Researcher: The target is a bacterial DUF3276 family protein.

Target sequence: MNVKNLTKGLKYKGEAEGKRQTYYVFEGSGYYFVISFKKNDPNTGNFNVVESDAVEYVLKKFSGSNGITAKDVFKASSKTRYFYGDLEALNVLYVLVATNRAKVDGRYKSMALYFNIK

Starting minibinder sequence: MVIKINLSDLSKIDVKKTAKEIFDTIDKEGEVPLELKVDDDVFAVTFKKDPKTGNFSFKLTAEESKKLVKNPKSLQNFAKGFAFMALLKKVLDQ

Folding the sequences together gives this model.
């Protein structure tokens, strides 16, 4: 894939609110791009690339499940090539939230976020 | 010192050379200062790679951060810069 095709098709999909950062999600060809800004230092942030195949895998595996954490996603996917840590799984969950295929369940009072997958 | 990238004129970008220069600098110095020009926006951004996690982070000036918060078009242009960086990394890994 060349530079022109990648940037030409980039579409904003939505955002997700984390505890410490706000996440903005864009879709390209075969990938999502997750750009986040720190709430307490908005001059800094992170970017992550998430494969569309990983997003679809998690959606298919966890559709209809409630109270899902990034750790649950990572553990369930431990034999796949998609994730090597909780942070990669968390980015997939943020893509699902930004695309209205999941919601953060605010009823949990925990350090971890809990997600309800549609 | 500052690597300038004009995404509005892709014909002048040597993708392999640019990718090597950027990521060699990150590997050697831990960070690389960039100037990204996308349409009417110019971003001064420093990219950094956490050597323990491999996660990429960025730092902007306060002026650039205010622009992104206030302007959805500028945020999309900034995202195009990140998409380009992801492509450059992919080119080097292949």

Modeller: All structures and binding effects here are computed predictions, not measurements.

Researcher: Binder Phe56, in strand 4, rests against target Phe47 and hydrogen-bonds through its backbone to that residue and Asn46. True or false: Phe56 to Val strengthens predicted binding.

Modeller: False; predicted binding gets weaker. Valine only grazes target Asn46, and binder Phe58 and Lys59 lose touch with target Thr44. The ring may help seat this whole stretch of strand.

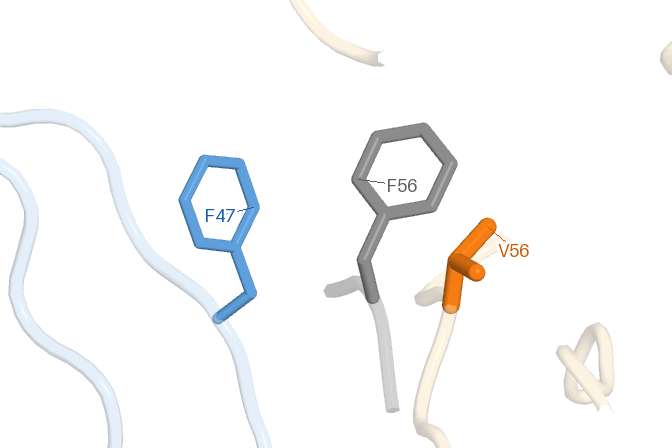
Phe56 to Val beside target Phe47, with the old side chain gray, the new one orange and the target's residues blue. In every panel, a dashed line is a polar contact in that particular model; the description keeps to bonds found in a majority of the models.

Researcher: At the same position, label the Phe56 to Ile variant as gain, loss or neutral.

Modeller: A predicted loss. Isoleucine keeps the hydrogen bond to target Asn46 but neither packs nor pairs with target Phe47. A branched aliphatic side chain seems a poor substitute for the ring, so Phe56 stays.

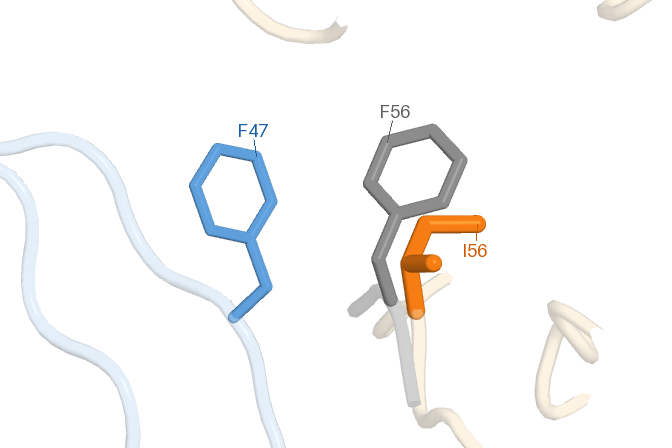
Phe56 to Ile beside target Phe47.

Researcher: Binder Leu75, in helix 3, sits against target Tyr24, Phe26 and Phe37. Is Leu75 to Phe likely to strengthen modelled binding?

Modeller: No, it is probably neutral. Phenylalanine meets the same aromatic residues, which leucine apparently covers well enough. The starting design remains the running best.

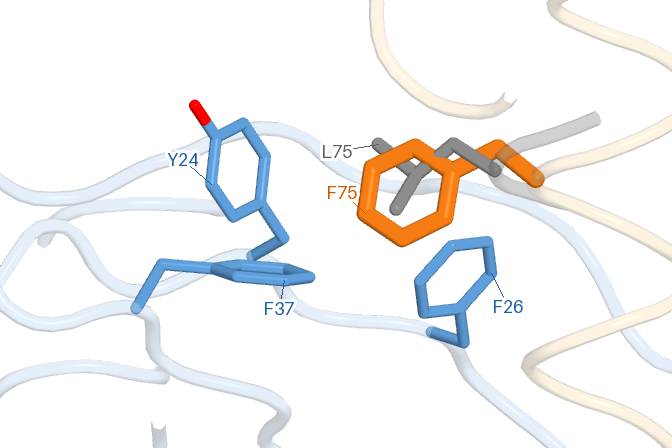
Leu75 to Phe with target Tyr24, Phe26 and Phe37.

Researcher: Binder Phe58, in strand 4, touches target Ile35, Phe37, Thr44, Gly45 and Asn46, and pairs backbones with Gly45. Does Phe58 to Thr reduce predicted affinity?

Modeller: Yes, predicted affinity falls sharply, and Phe58 stays. The variant cannot be placed reliably on the target, so there are no new contacts to explain the drop.

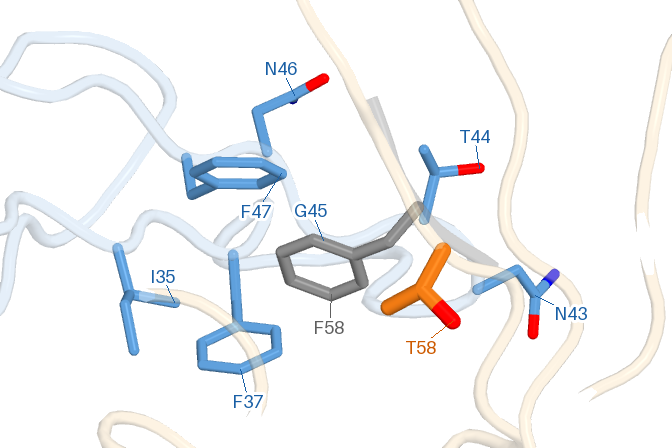
Phe58 to Thr with target Ile35, Phe37 and Asn43 through Phe47.

Researcher: Binder Phe82, in helix 3, leans on target Phe47. Is Phe82 to Thr bad news for predicted binding?

Modeller: No, the prediction is good news, and this variant becomes the running best. Threonine keeps target Phe47 and adds Ile35. Binder Met85, Ala86 and Leu87 also reach target Phe47, Val49 and Phe33, respectively. The smaller side chain probably lets the helix settle against the target's strands.

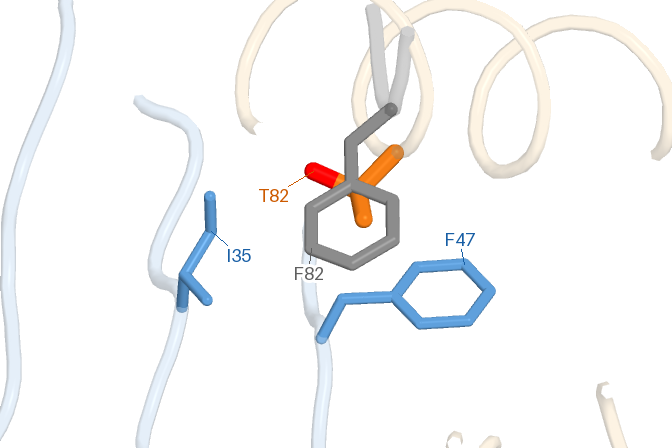
Phe82 to Thr with target Ile35 and Phe47.

Researcher: Binder Leu60, in strand 4, pairs its backbone with that of target Asn43. True or false: Leu60 to Asp strengthens computed binding.

Modeller: False; computed binding is essentially unchanged, so Leu60 stays. Aspartate keeps the backbone bond and adds packing against Asn43. Binder Val69 and Phe78 gain target contacts, while binder Ser65 loses its hydrogen bond to Asn43, so the effects may cancel.

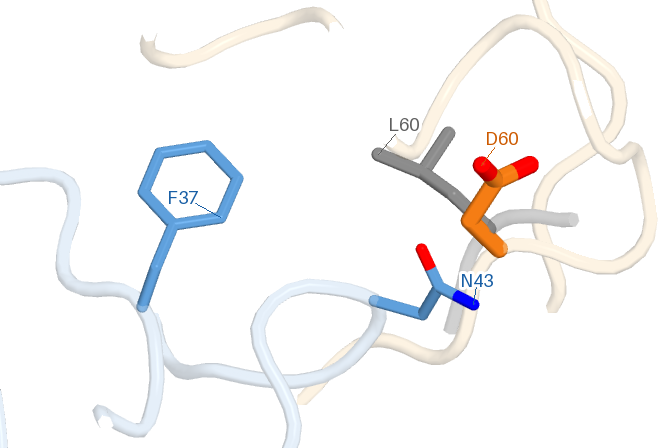
Leu60 to Asp with target Phe37 and Asn43.

Researcher: Binder Phe78, in helix 3, contacts target Phe37. Label Phe78 to Leu as gain, loss or neutral.

Modeller: Neutral in the prediction, and not carried forward. Leucine touches target Ile35 as well as Phe37. Binder Ala79 and Thr82 gain target Phe33, but the helix gives up contacts with target Phe47 and Val49. The packing seems to shift without improving.

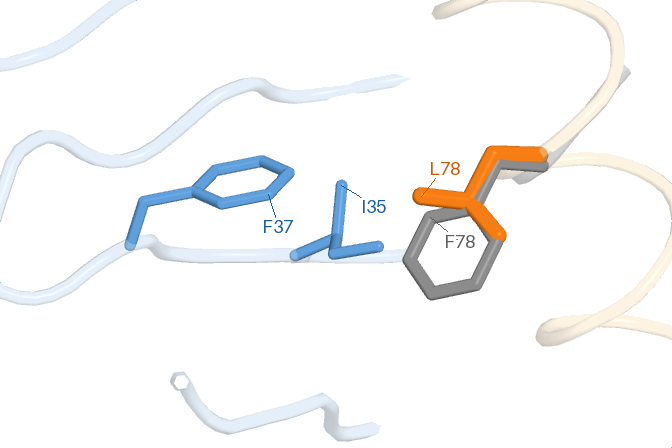
Phe78 to Leu with target Ile35 and Phe37.

Researcher: Binder Leu68, in helix 2, also lies against target Phe37. Is Leu68 to Met expected to strengthen binding?

Modeller: No, it is predicted to be neutral. Methionine touches the same ring, and one medium-sized hydrophobic side chain seems as useful as the other. Leu68 stays.

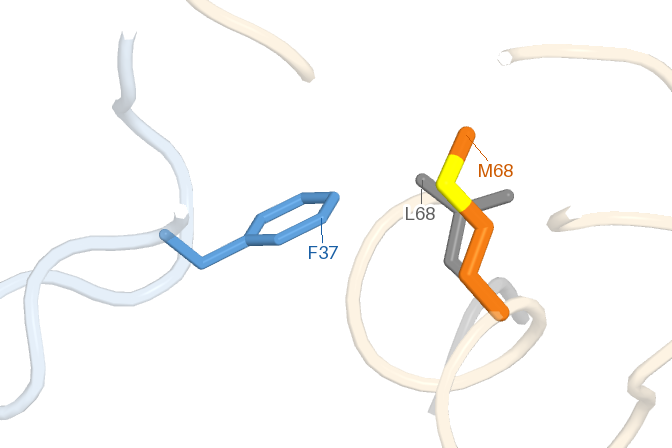
Leu68 to Met beside target Phe37.

Researcher: Binder Gln76, in helix 3, hydrogen-bonds to the backbone of target Leu10 and contacts target Phe26. Does Gln76 to Ile reduce modelled affinity?

Modeller: Yes, modelled affinity drops, so Gln76 stays. Isoleucine only brushes those residues, and its side chain cannot form the hydrogen bond. This target loop probably favors a polar partner long enough to reach its backbone.

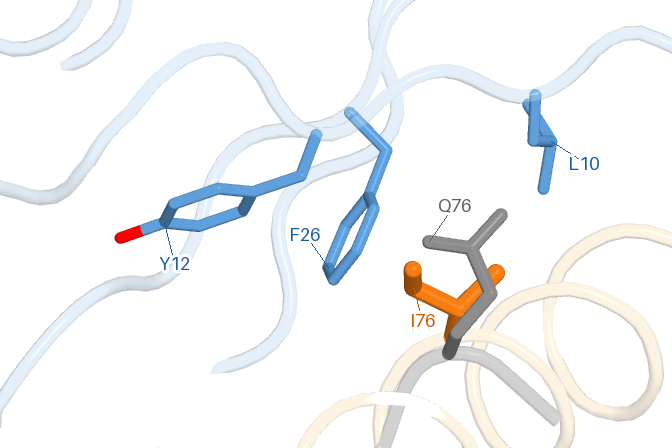
Gln76 to Ile with target Leu10, Tyr12 and Phe26.

Researcher: The binder's own Phe47, in strand 3, meets the target's Phe47. Is Phe47 to Val bad news for computed binding?

Modeller: No, it's good news: computed binding improves, and Val47 joins Thr82 in the running best. Valine still touches target Phe47, which binder Phe58 now reaches too. Binder Asn55 gains a hydrogen bond to target Asn48, and binder Phe78 meets target Ile35. Removing bulk may let the neighboring residues close in.

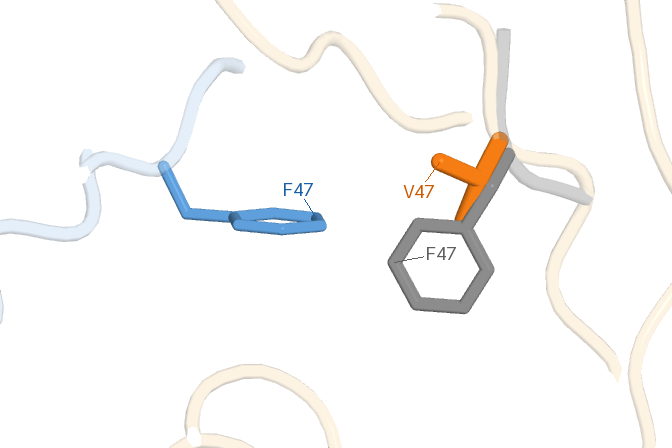
Binder Phe47 to Val beside target Phe47.

Researcher: Binder Thr82 now touches target Phe33 and Phe47. True or false: with Val47 present, Thr82 to Phe strengthens predicted binding.

Modeller: False; predicted binding gets much weaker, and Thr82 stays. The ring touches the same residues, but strand 4 suffers: binder Asn55 loses its bond to target Asn48, while binder Phe56 loses backbone pairing, and Phe58 packing, with target Phe47. Bulk here plausibly props the interface open.

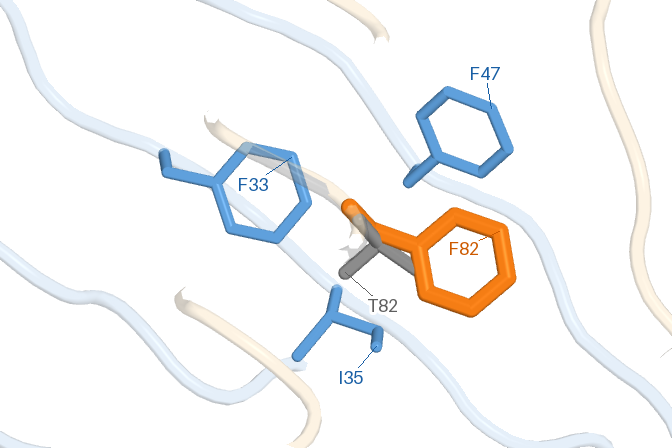
Thr82 to Phe with target Phe33, Ile35 and Phe47.

Researcher: Binder Asn55, in strand 4, hydrogen-bonds to target Asn48 and touches target Leu87. Label Asn55 to Ser as gain, loss or neutral.

Modeller: Neutral, as modelled, so Asn55 stays. Serine loses target Leu87 but keeps the hydrogen bond, suggesting that a small hydroxyl can stand in for the amide.

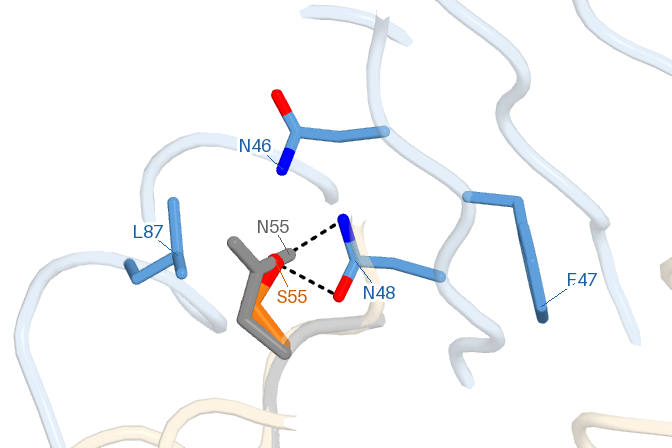
Asn55 to Ser with target Asn46, Phe47, Asn48 and Leu87.

Researcher: Binder Met85, in helix 3, rests on target Phe47. Is Met85 to Val likely to strengthen modelled binding?

Modeller: Yes, modelled binding improves, and Val85 enters the running best. Valine itself hardly reaches target Phe47, but binder Lys90 and Val91 now meet target Met1 and Val3, respectively. The benefit may be indirect, with the shorter side chain letting the helix end approach the target's N-terminus.

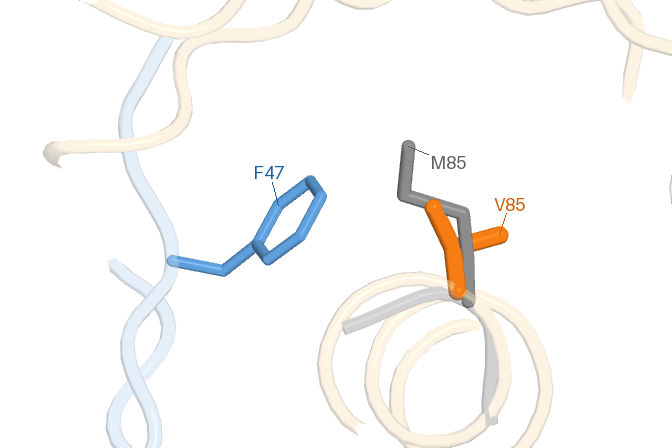
Met85 to Val beside target Phe47.

Researcher: Binder Phe58 now contacts target Ile35, Phe37 and Thr44 through Phe47. Does Phe58 to Tyr reduce predicted affinity?

Modeller: No, it leaves predicted affinity as it is, and is not kept. Tyrosine preserves those contacts and adds a hydrogen bond to the backbone of target Ser36. That bond may only repay the cost of taking the hydroxyl out of water.

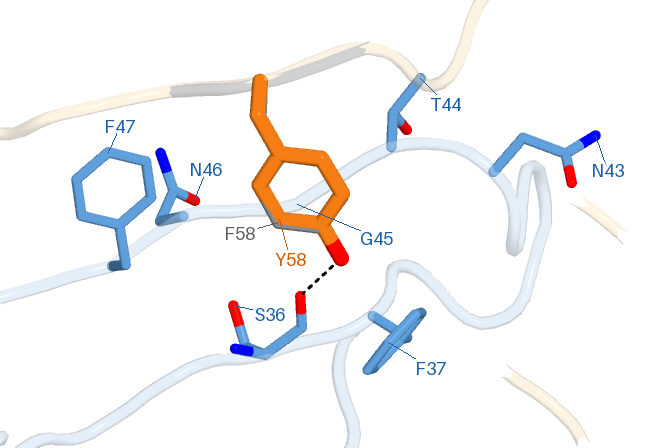
Phe58 to Tyr with target Ser36, Phe37 and Asn43 through Phe47.

Researcher: Binder Ala83, in helix 3, sits against target Phe33. Is Ala83 to Ile bad news for modelled binding?

Modeller: Yes, the prediction is bad news, so Ala83 stays. Isoleucine adds target Tyr31 and Val49, while binder Leu87 loses Tyr31. The larger side chain probably crowds a close fit, even though it touches more of the target.

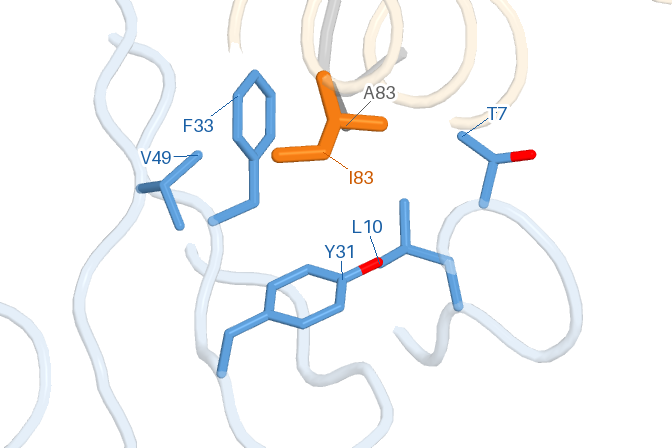
Ala83 to Ile with target Thr7, Leu10, Tyr31, Phe33 and Val49.

Researcher: Binder Phe58 still spans the target patch around Ile35, Phe37 and Gly45. True or false: Phe58 to Asn strengthens computed binding.

Modeller: False; computed binding is essentially unchanged, and Phe58 stays. Asparagine keeps the backbone bond to target Gly45 but packs only against Gly45 and Phe47. A new salt bridge from binder Lys90 to target Glu51 may compensate. The ring therefore looks dispensable here. Threonine went into the starting design, so its poor showing could reflect either its branched shape or that different background.

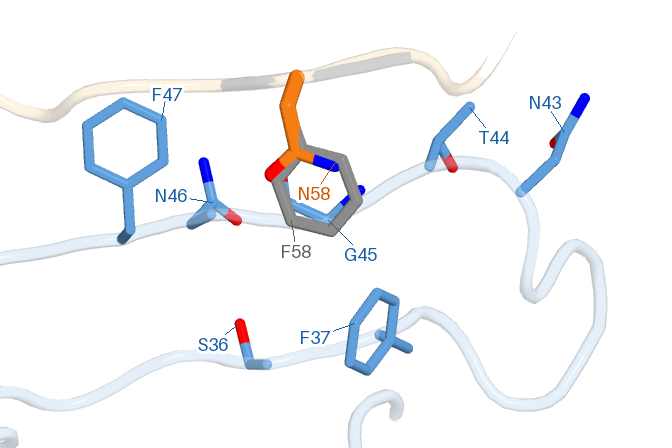
Phe58 to Asn with target Ser36, Phe37 and Asn43 through Phe47.

Researcher: Binder Asn55 now touches target Asn46 and Leu87, besides bonding to Asn48. Label Asn55 to Thr as gain, loss or neutral.

Modeller: Predicted neutral, and the running best is unchanged. Threonine loses target Asn46 but keeps Leu87 and the bond to Asn48. As with serine, preserving that hydrogen bond seems to be enough.

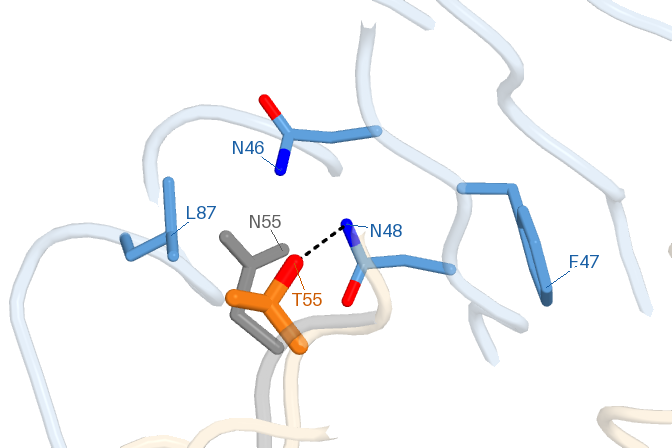
Asn55 to Thr with target Asn46, Phe47, Asn48 and Leu87.

Researcher: Binder Ala86, in helix 3, contacts target Phe47. Is Ala86 to Met expected to strengthen binding?

Modeller: No, it is predicted to weaken it, so Ala86 stays. Methionine adds target Phe33, and some contacts form elsewhere, but binder Asn55 loses target Asn46 and Asn48, and binder Phe56 stops packing against target Phe47. Bulk on this helix again seems to disturb strand 4.

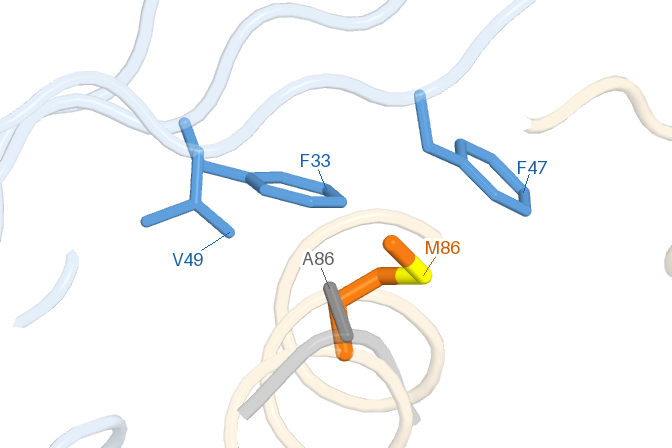
Ala86 to Met with target Phe33, Phe47 and Val49.

Researcher: Which design is best overall?

Modeller: The one combining the mutations Phe82 to Thr, Phe47 to Val and Met85 to Val, which is predicted to bind far better than the start.

Its sequence: MVIKINLSDLSKIDVKKTAKEIFDTIDKEGEVPLELKVDDDVFAVTVKKDPKTGNFSFKLTAEESKKLVKNPKSLQNFAKGTAFVALLKKVLDQ

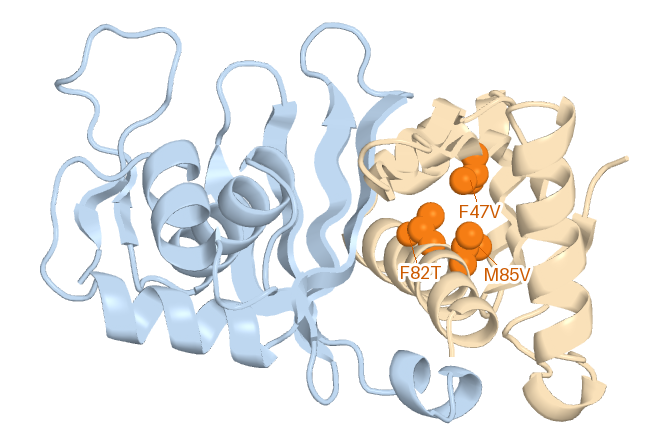
The final complex, with the target pale blue, the binder pale orange and the side chains that differ from the start as orange spheres.

Researcher: What does this target want from a binder?

Modeller: The predictions favor a strand that pairs with the target's backbone at Asn43, Gly45 and Phe47, beside a helix covering the hydrophobic surface of target Phe26, Phe33, Ile35, Phe37 and Phe47 and reaching toward Val3.

On binder strand 4, they favor phenylalanine over valine or isoleucine at 56, and accept asparagine, serine or threonine at 55, each bonding to target Asn48. Phe58 makes broad contact, though tyrosine and asparagine do about as well in the final design. On helix 3, they favor glutamine at 76 for its reach to the backbone of target Leu10. Binder positions 68, 75 and 78 tolerate the hydrophobic swaps tried.

Above all, the predictions favor compact side chains facing target Phe33 and Phe47: valine at binder 47 and 85, threonine at 82, and alanine at 83 and 86. They argue against threonine at 58, at least in the starting design, and against bulk on that helix face, where a larger residue can keep or extend its own contacts while costing its neighbors theirs.